Engineer: How does an antibody grip a surface where acidic loops lie beside exposed hydrophobic side chains? That is the problem at this site on a bacterial DUF3846 domain-containing protein. The binder is an Fv, numbered sequentially along each chain.

The target sequence is: MRVLVVEPERRPEVREIDDSLKVMQEIVGGLIQPIYPFDDPVALVCNDEGKLMNLPANRGLRDKDGQFYDIVSGTFFLCGAPADSDHFTSLTPEQIEQYQERFCTPEMFWGMDGRIVCLPLEVD

The starting design is: VH: QITLKESGPTLVKPTQTLTLTCTFSGFSLDLPATALSWIRQPPGKALEWLALIAVGDQKRNNPSLKSRLTVTKDTSKNQVVLTMTNMDPVDTATYYCARTPAGRIFAYWGQGTLVTVSS VL: DIQMTQSPSSLSTSVGDRVTITCRASQGIGNGLAWYQQKPGKAPKLLIYEASRLQSGVASRFSGSGSGTDFTFTISSLQPEDVATYFCQQYRSRTFTFGQGTKLEIK

Folding the sequences together gives this model.
Amino acid sequence: MRVLVVEPERRPEVREIDDSLKVMQEIVGGLIQPIYPFDDPVALVCNDEGKLMNLPANRGLRDKDGQFYDIVSGTFFLCGAPADSDHFTSLTPEQIEQYQERFCTPEMFWGMDGRIVCLPLEVD
Amino acid sequence: QITLKESGPTLVKPTQTLTLTCTFSGFSLDLPATALSWIRQPPGKALEWLALIAVGDQKRNNPSLKSRLTVTKDTSKNQVVLTMTNMDPVDTATYYCARTPAGRIFAYWGQGTLVTVSS
Amino acid sequence: DIQMTQSPSSLSTSVGDRVTITCRASQGIGNGLAWYQQKPGKAPKLLIYEASRLQSGVASRFSGSGSGTDFTFTISSLQPEDVATYFCQQYRSRTFTFGQGTKLEIK
Repeated sequence: MRVLVVEPERRPEVREIDDSLKVMQEIVGGLIQPIYPFDDPVALVCNDEGKLMNLPANRGLRDKDGQFYDIVSGTFFLCGAPADSDHFTSLTPEQIEQYQERFCTPEMFWGMDGRIVCLPLEVD
Repeated sequence: QITLKESGPTLVKPTQTLTLTCTFSGFSLDLPATALSWIRQPPGKALEWLALIAVGDQKRNNPSLKSRLTVTKDTSKNQVVLTMTNMDPVDTATYYCARTPAGRIFAYWGQGTLVTVSS
Repeated sequence: DIQMTQSPSSLSTSVGDRVTITCRASQGIGNGLAWYQQKPGKAPKLLIYEASRLQSGVASRFSGSGSGTDFTFTISSLQPEDVATYFCQQYRSRTFTFGQGTKLEIK
């Protein structure tokens, strides 16, 4: 299935992967956790214990007002996730374009005076 | 055809451990996009999601109850077991198991089992 | 955790009337909202997901709208079999949460 892989400090990469738990766990580096921060039927699949394992902060999730409500740690991938299906699916070409644009600029995070600061990173 | 059925004790004394079994058919927990959740409903109150379990040993518990809950599965028997320690009268509720496709909506539910916690 | 607040807590109206129930999230959830119907002694039944998408086999008199924090559930013309409690549920966050319910009765 066609997915979008997002590594810390890197641009998104389109990848063809097997629809298997082993491959998904290898990508995220542990047990998988699907979350659904999008209106589209698209899952964000990340490491279930990413924060506990101190995986690097990767991308922030923002509401419609641009305010952070979550930070995803470690490598994650995006895939299709119909609400009533036992299977993840490929992203559509439109979804790939949309989410490549959304995640194209890597972000850097650090703590400052008890708060988290986020800046975009330029990658060559 | 998807079916789910909860089984276990209907009366538990305070401080005891509750063990409930969900027996299911018509789907597999060997698929990455499928989970089974436990949800409870105290009489006349809102539903509360307790936990889910998915393929492998992937689990997610409600943080408010995390230390009290254990979820395990036996895929050879198509069973999921919820264990909840230190029961209290406030834990009196109908307990449901539900199939959670892609881990988000609850389209298929068991009939539920009422568990009463009293002396 | 994202809290879901429903309004009204109960509603009594006549067959054929339009019914409106609202649900408010404590923070933005996009369209990550589902509506359930629960009759006494029964498990909840999924009616609507993605805020407005009708579940297969659900009558077209049921509808949903909204995005972000404010959501509306509507029964266009109330039928006797629609007597139930209605719940919203968000699935945007890692901890699923439900509204407290709206009990719907017929006068």

Analyst: Covering nonpolar surface is generally favorable, but taking water away from a carboxylate has a cost unless a polar partner replaces it. Every structure here, and every gain, loss or tie, is computed rather than measured. Binder residues carry a VH or VL label, and each variant is compared with the reference, the best design so far.

Engineer: What happens with VL arginine 92 to tyrosine, in CDR-L3?

Analyst: It is predicted to be strongly deleterious. VL Arg92 forms a salt bridge with target Asp39, hydrogen-bonds to the Pro37 backbone and lies against Pro37 and Phe38. Tyrosine cannot supply the charge, a plausible cause, but the variant cannot be placed reliably on the target, so its contacts are unknown.

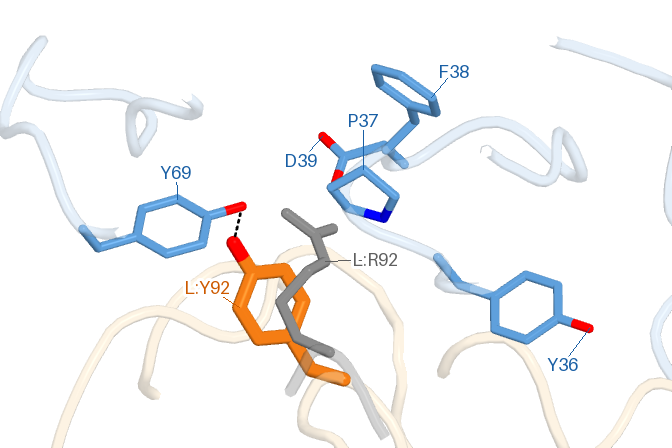
VL arginine 92 to tyrosine, with the old side chain gray, the new one orange, and target residues including Pro37, Phe38 and Asp39 blue. Each close-up shows one of several predicted models, with close polar atoms joined by dashes; some don't hold up in repeat predictions, and the text doesn't count them.

Engineer: And VH leucine 31 to tryptophan in CDR-H1, with VL arginine 94 to serine in CDR-L3?

Analyst: The pair is predicted to be neutral and is not kept. VH Trp31 rests on target Asp86 and His87, as leucine does. VL Ser94 gives up arginine's salt bridge to target Asp70 and contacts with Gln33 and Ile35, but also removes a positive charge near target Lys51. Gains and losses may cancel.

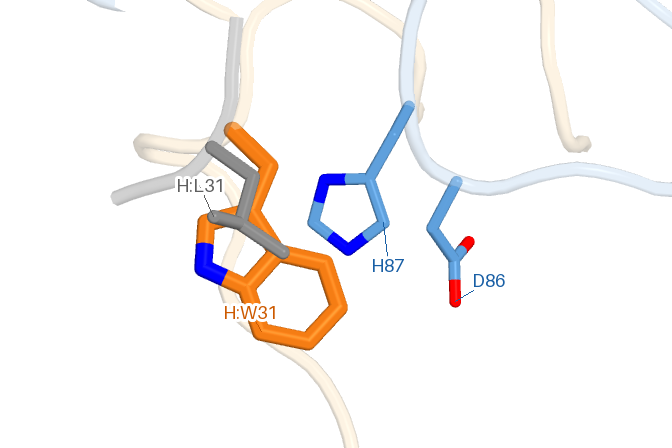
VH leucine 31 to tryptophan beside target Asp86 and His87.

Engineer: What about VH proline 32 to asparagine in CDR-H1, with VH arginine 104 to phenylalanine in CDR-H3?

Analyst: That variant underperforms badly in silico, with no dependable binding geometry. In the reference, VH Pro32 sits against target Met24 and Phe88, while VH Arg104 touches Tyr36 and Ala83 and hydrogen-bonds to the Ala81 backbone. Putting an amide on a hydrophobic patch could hurt, as could removing a hydrogen-bond donor.

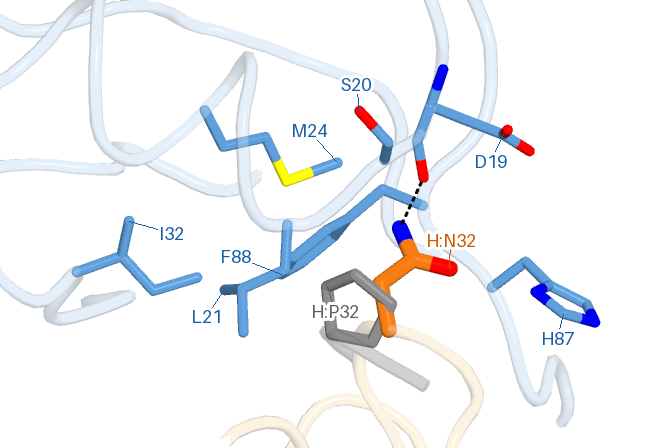
VH proline 32 to asparagine, with target residues including Leu21, Met24, Ile32 and Phe88.

Engineer: How does VH alanine 33 to glycine fare alongside VL arginine 92 to glutamine?

Analyst: It is predicted to be very harmful, and no trustworthy complex emerges. Glycine removes the methyl group of VH Ala33, which nestles against target Asp86, His87 and Phe88. Glutamine can hydrogen-bond but lacks the charge to pair with target Asp39. Either mutation could be responsible.

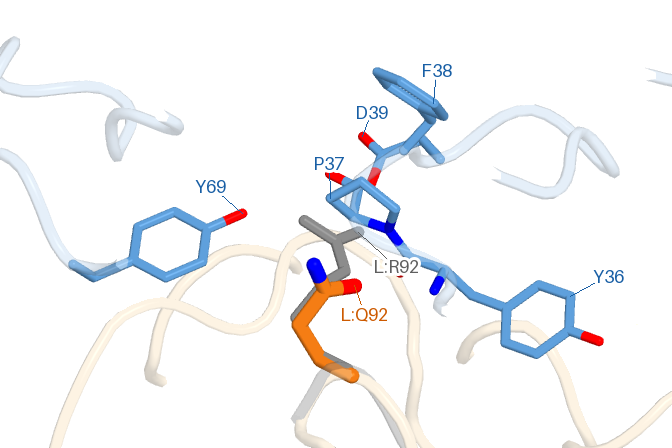
VL arginine 92 to glutamine, laid onto the reference pose near target Pro37, Phe38 and Asp39.

Engineer: What does VH threonine 34 to valine do in CDR-H1?

Analyst: It is predicted to be beneficial, and this variant becomes the reference. Threonine hydrogen-bonds to target Asp86, whereas the similarly sized valine only rests against it. Some packing on target Ala83, Asp84 and Asp86 also disappears elsewhere, so the contacts do not explain the gain.

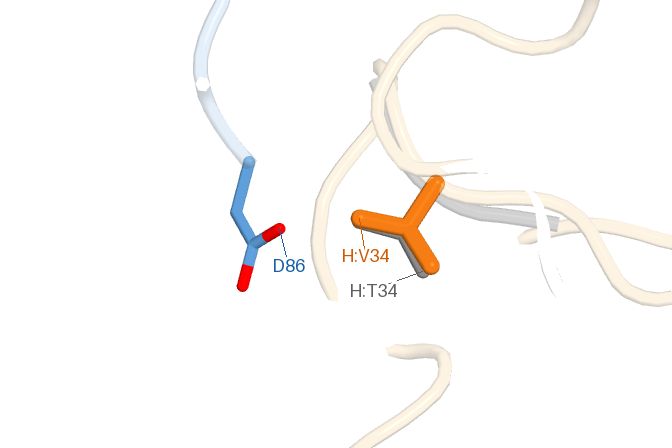
VH threonine 34 to valine beside target Asp86.

Engineer: From there, what about VH valine 34 to glutamate, with VL glycine 30 to arginine in CDR-L1?

Analyst: Together they are predicted to destabilize the complex severely, leaving its arrangement uncertain. VH Val34 touches target Asp86, so glutamate could bring like charges together. VL Gly30 only grazes target Asp39, and arginine there might crowd the loop despite its complementary charge. The effects cannot be separated.

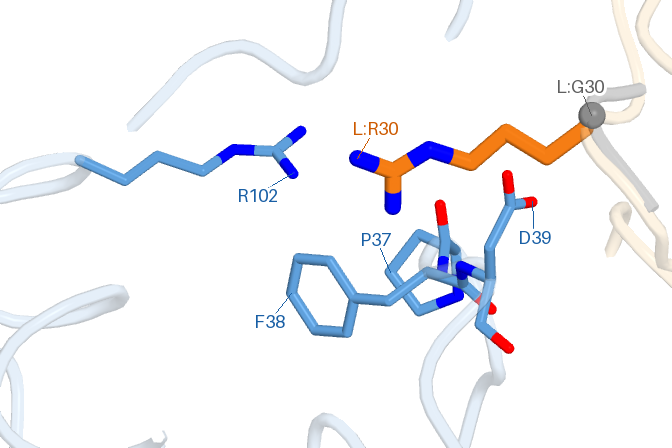
VL glycine 30 to arginine, laid onto the reference pose near target Pro37, Phe38, Asp39 and Arg102.

Engineer: And a charge reversal in CDR-H2, VH aspartate 57 to lysine?

Analyst: It is predicted to be harmless but no improvement, so aspartate stays. VH Asp57 has no lasting contact with the target. Lysine reaches target Leu31, but VH Gln58 loses its own contact there and its hydrogen bond to the Ile32 backbone, which looks like an even trade.

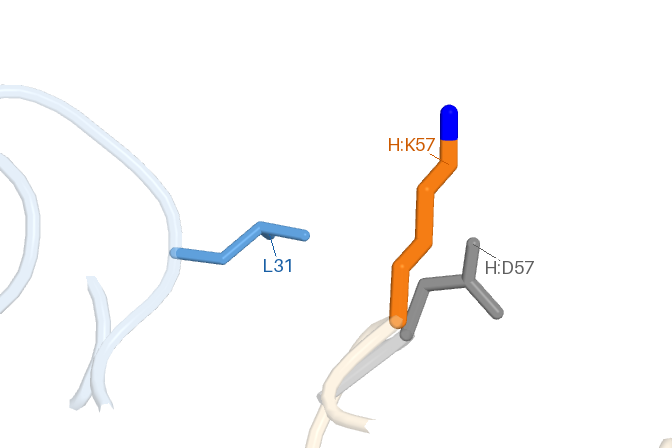
VH aspartate 57 to lysine beside target Leu31.

Engineer: In the same loop, what about VH valine 55 to methionine?

Analyst: This one underperforms in silico. Both side chains meet Leu21 on a target helix, so the extra length brings no new partner. Flexible methionine may cost more to hold in place than compact, branched valine.

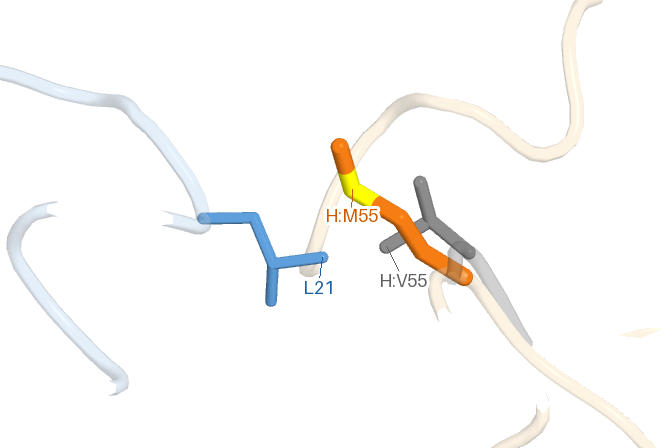
VH valine 55 to methionine beside target Leu21.

Engineer: What comes of combining VH glutamine 58 to lysine with VL arginine 92 to tyrosine?

Analyst: The combination is predicted to be highly deleterious and yields no credible placement. In the reference, VH Gln58 lies against target Leu31 and Ile32 and hydrogen-bonds to the Ile32 backbone, while VL Arg92 pairs with Asp39. The tyrosine mutation alone does comparable damage in the starting design, so this says little about lysine.

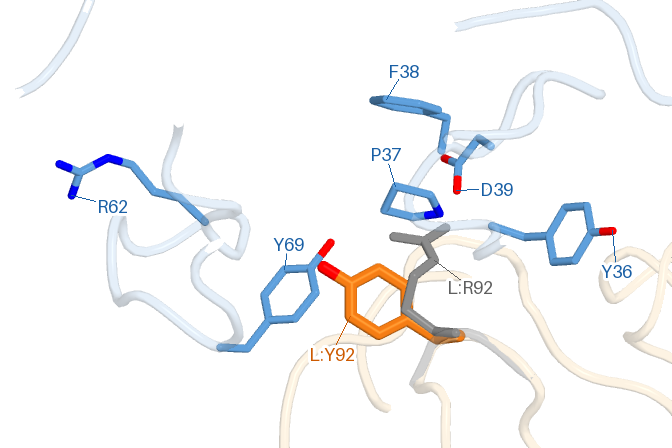
VL arginine 92 to tyrosine, laid onto the reference pose near target Tyr36, Pro37, Phe38 and Asp39.

Engineer: How about VH proline 101 to lysine, in CDR-H3?

Analyst: It is predicted to stabilize the complex and is carried forward. Proline only skims target Ala83, Ser85 and Asp86, whereas lysine settles against Ala83, as does neighboring VH Ala102. Among other shifts, the VH Lys59 backbone gains a hydrogen bond to target Asp48. A positive charge may suit this acidic loop even without a salt bridge, or the backbone may benefit from losing proline's constraint.

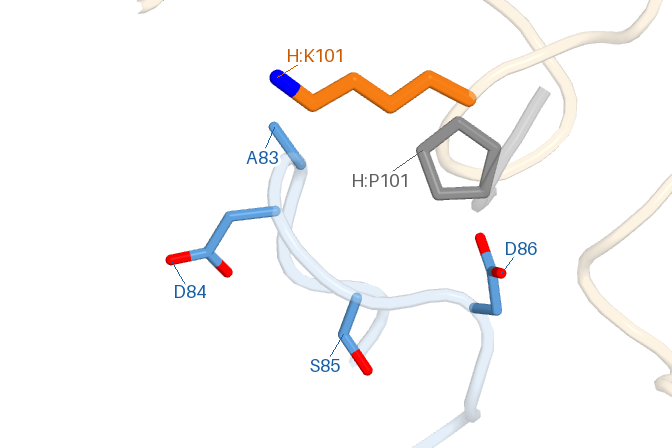
VH proline 101 to lysine beside target Ala83, Asp84, Ser85 and Asp86.

Engineer: What does VH glycine 56 to phenylalanine do in CDR-H2?

Analyst: It underperforms by a wide margin in silico. Glycine brushes target Leu21, Gln25 and Leu31. The ring does lean on Leu21, but VH Lys101 loses target Ala83 and VL Arg92 loses a hydrogen bond to Tyr69. Its bulk may shift the binder, or the loop may need glycine's backbone freedom.

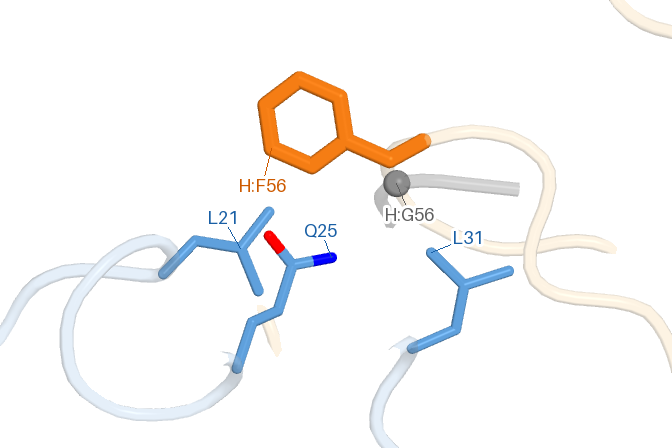
VH glycine 56 to phenylalanine near target Leu21, Gln25 and Leu31.

Engineer: And VH lysine 101 to arginine, with VL tyrosine 91 to tryptophan in CDR-L3?

Analyst: The pair is predicted to be helpful, and both enter the reference. Where lysine simply touches target Ala83, VH Arg101 hydrogen-bonds to that residue's backbone and lies against Asp84. VH Ala102 gains a backbone-to-backbone hydrogen bond with target Ser85, and VH Ile105 and VL Glu50 close in on Ala83. Either ring at VL position 91 hardly reaches target Tyr36. The new contacts cluster on the acidic loop, but neither mutation can be credited alone.

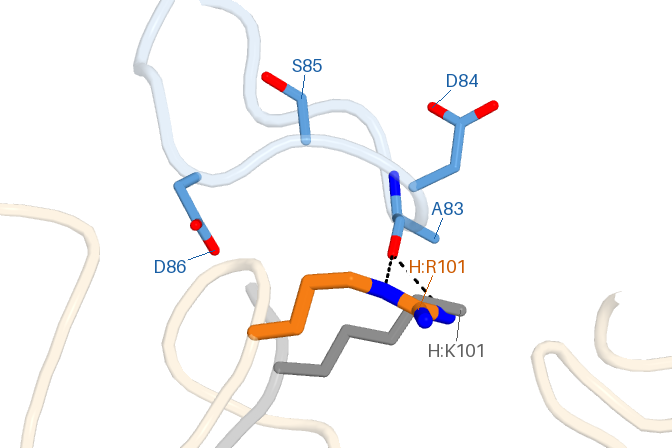
VH lysine 101 to arginine beside target Ala83, Asp84, Ser85 and Asp86.

Engineer: What about VH arginine 104 to serine, with VL arginine 94 to isoleucine?

Analyst: That is predicted to be harmful. Serine loses the contact with target Tyr36 and the hydrogen bond to the Ala81 backbone. Isoleucine only grazes target Ile35, giving up the Asp70 salt bridge and hydrogen bonds to Gln33 and the Ile71 backbone. An earlier neutral variant also lacks VL Arg94, which points tentatively to VH Arg104 as the greater loss.

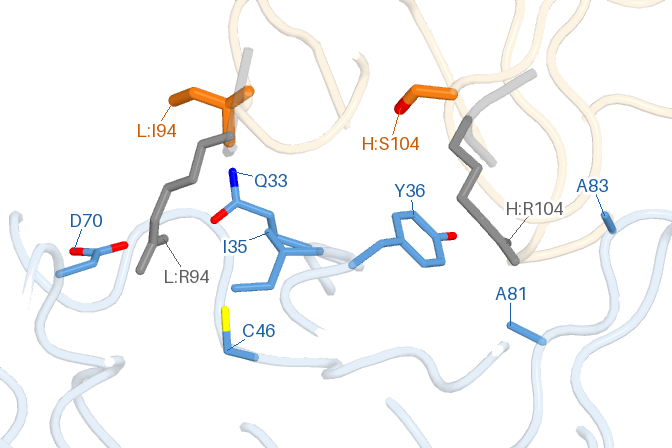
VL arginine 94 to isoleucine and VH arginine 104 to serine, with target residues including Gln33, Ile35, Tyr36, Asp70 and Ala81.

Engineer: How does VH arginine 99 to histidine fare in CDR-H3?

Analyst: It is predicted to destabilize the complex. The salt bridge to target Asp86 becomes a hydrogen bond, VH Leu31 loses touch with Asp86, and VH Ala102 loses its bond to Ser85. Histidine is shorter and mostly uncharged, probably making it a poorer partner for the carboxylate.

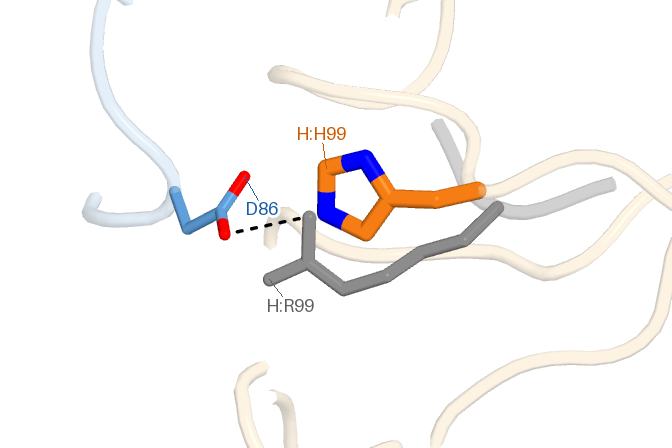
VH arginine 99 to histidine beside target Asp86.

Engineer: What if the starting residue returns, with VH arginine 101 to proline?

Analyst: The reversion underperforms in silico. Proline makes only glancing contact with the target loop, and the hydrogen bonds from VH Arg101 to Ala83 and VH Ala102 to Ser85 vanish. Because VL Trp91 is still present, this isolates arginine's advantage over proline, though not over lysine.

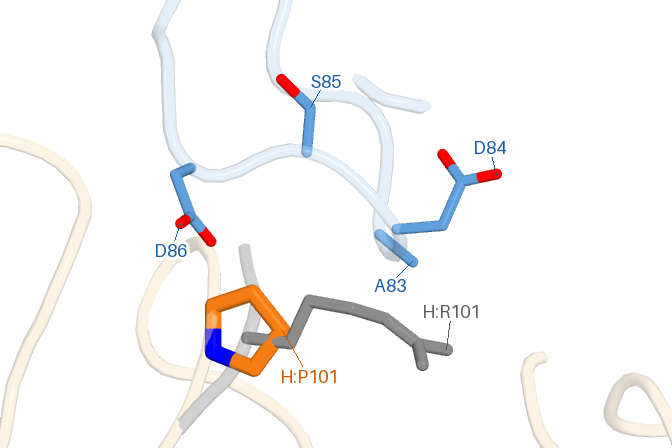
VH arginine 101 to proline beside target Ala83, Asp84, Ser85 and Asp86.

Engineer: And VL arginine 53 to tyrosine, in CDR-L2?

Analyst: It is predicted to be neutral, so the reference stands. Arginine forms a salt bridge with target Asp84, while tyrosine makes no persistent contact. That bridge may barely repay the cost of shedding water.

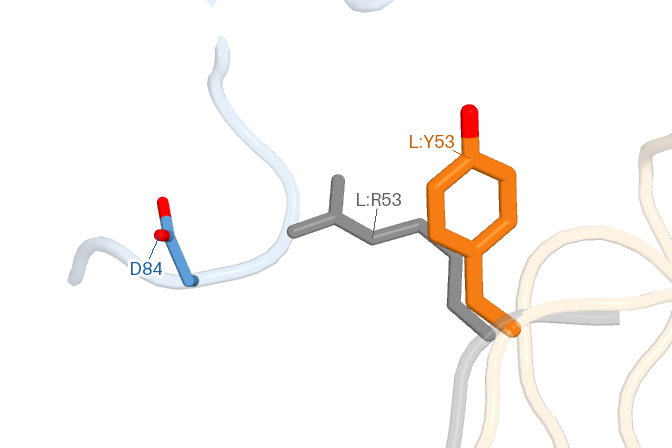
VL arginine 53 to tyrosine beside target Asp84.

Engineer: Which design comes out best overall?

Analyst: The one carrying VH threonine 34 to valine, VH proline 101 to arginine and VL tyrosine 91 to tryptophan. It far outperforms the start in silico, with a confidently modelled interface.

Its sequence is: VH: QITLKESGPTLVKPTQTLTLTCTFSGFSLDLPAVALSWIRQPPGKALEWLALIAVGDQKRNNPSLKSRLTVTKDTSKNQVVLTMTNMDPVDTATYYCARTRAGRIFAYWGQGTLVTVSS VL: DIQMTQSPSSLSTSVGDRVTITCRASQGIGNGLAWYQQKPGKAPKLLIYEASRLQSGVASRFSGSGSGTDFTFTISSLQPEDVATYFCQQWRSRTFTFGQGTKLEIK

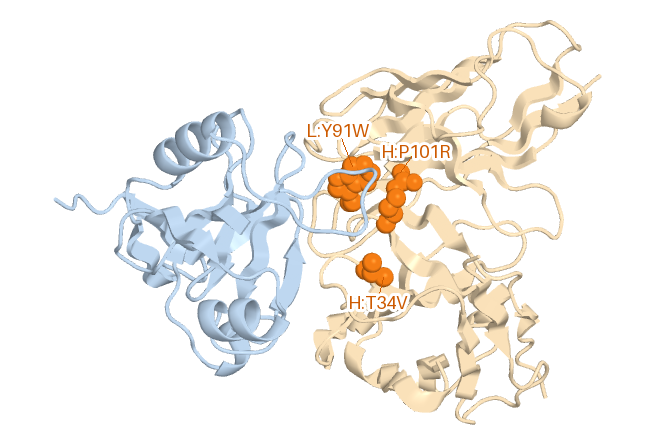
The whole final complex, with the target pale blue, the binder pale orange and the side chains that differ from the start as orange spheres.

Engineer: So what does this target want from a binder?

Analyst: The predictions favor well-placed arginines facing its acidic loops: VL Arg92 at target Asp39, VH Arg99 at Asp86, and VH Arg101 at Ala83 and Asp84. A single mutation supports each. Not every salt bridge matters equally, since VL Arg53 appears replaceable, and VL Arg94 may be too.

At the hydrophobic patch around target Leu21, they favor small residues, VH Val55 and Gly56. VH Pro32 and Ala33 against target Phe88, and VH Arg104 against Tyr36, also look worth keeping, though that evidence comes only from paired mutations. Valine is preferred to threonine at VH position 34, despite the lost hydrogen bond.

The predictions argue against extra bulk near target Leu21, proline at VH position 101, uncharged replacements for VL Arg92 or VH Arg99 and, less certainly, a negative charge facing target Asp86.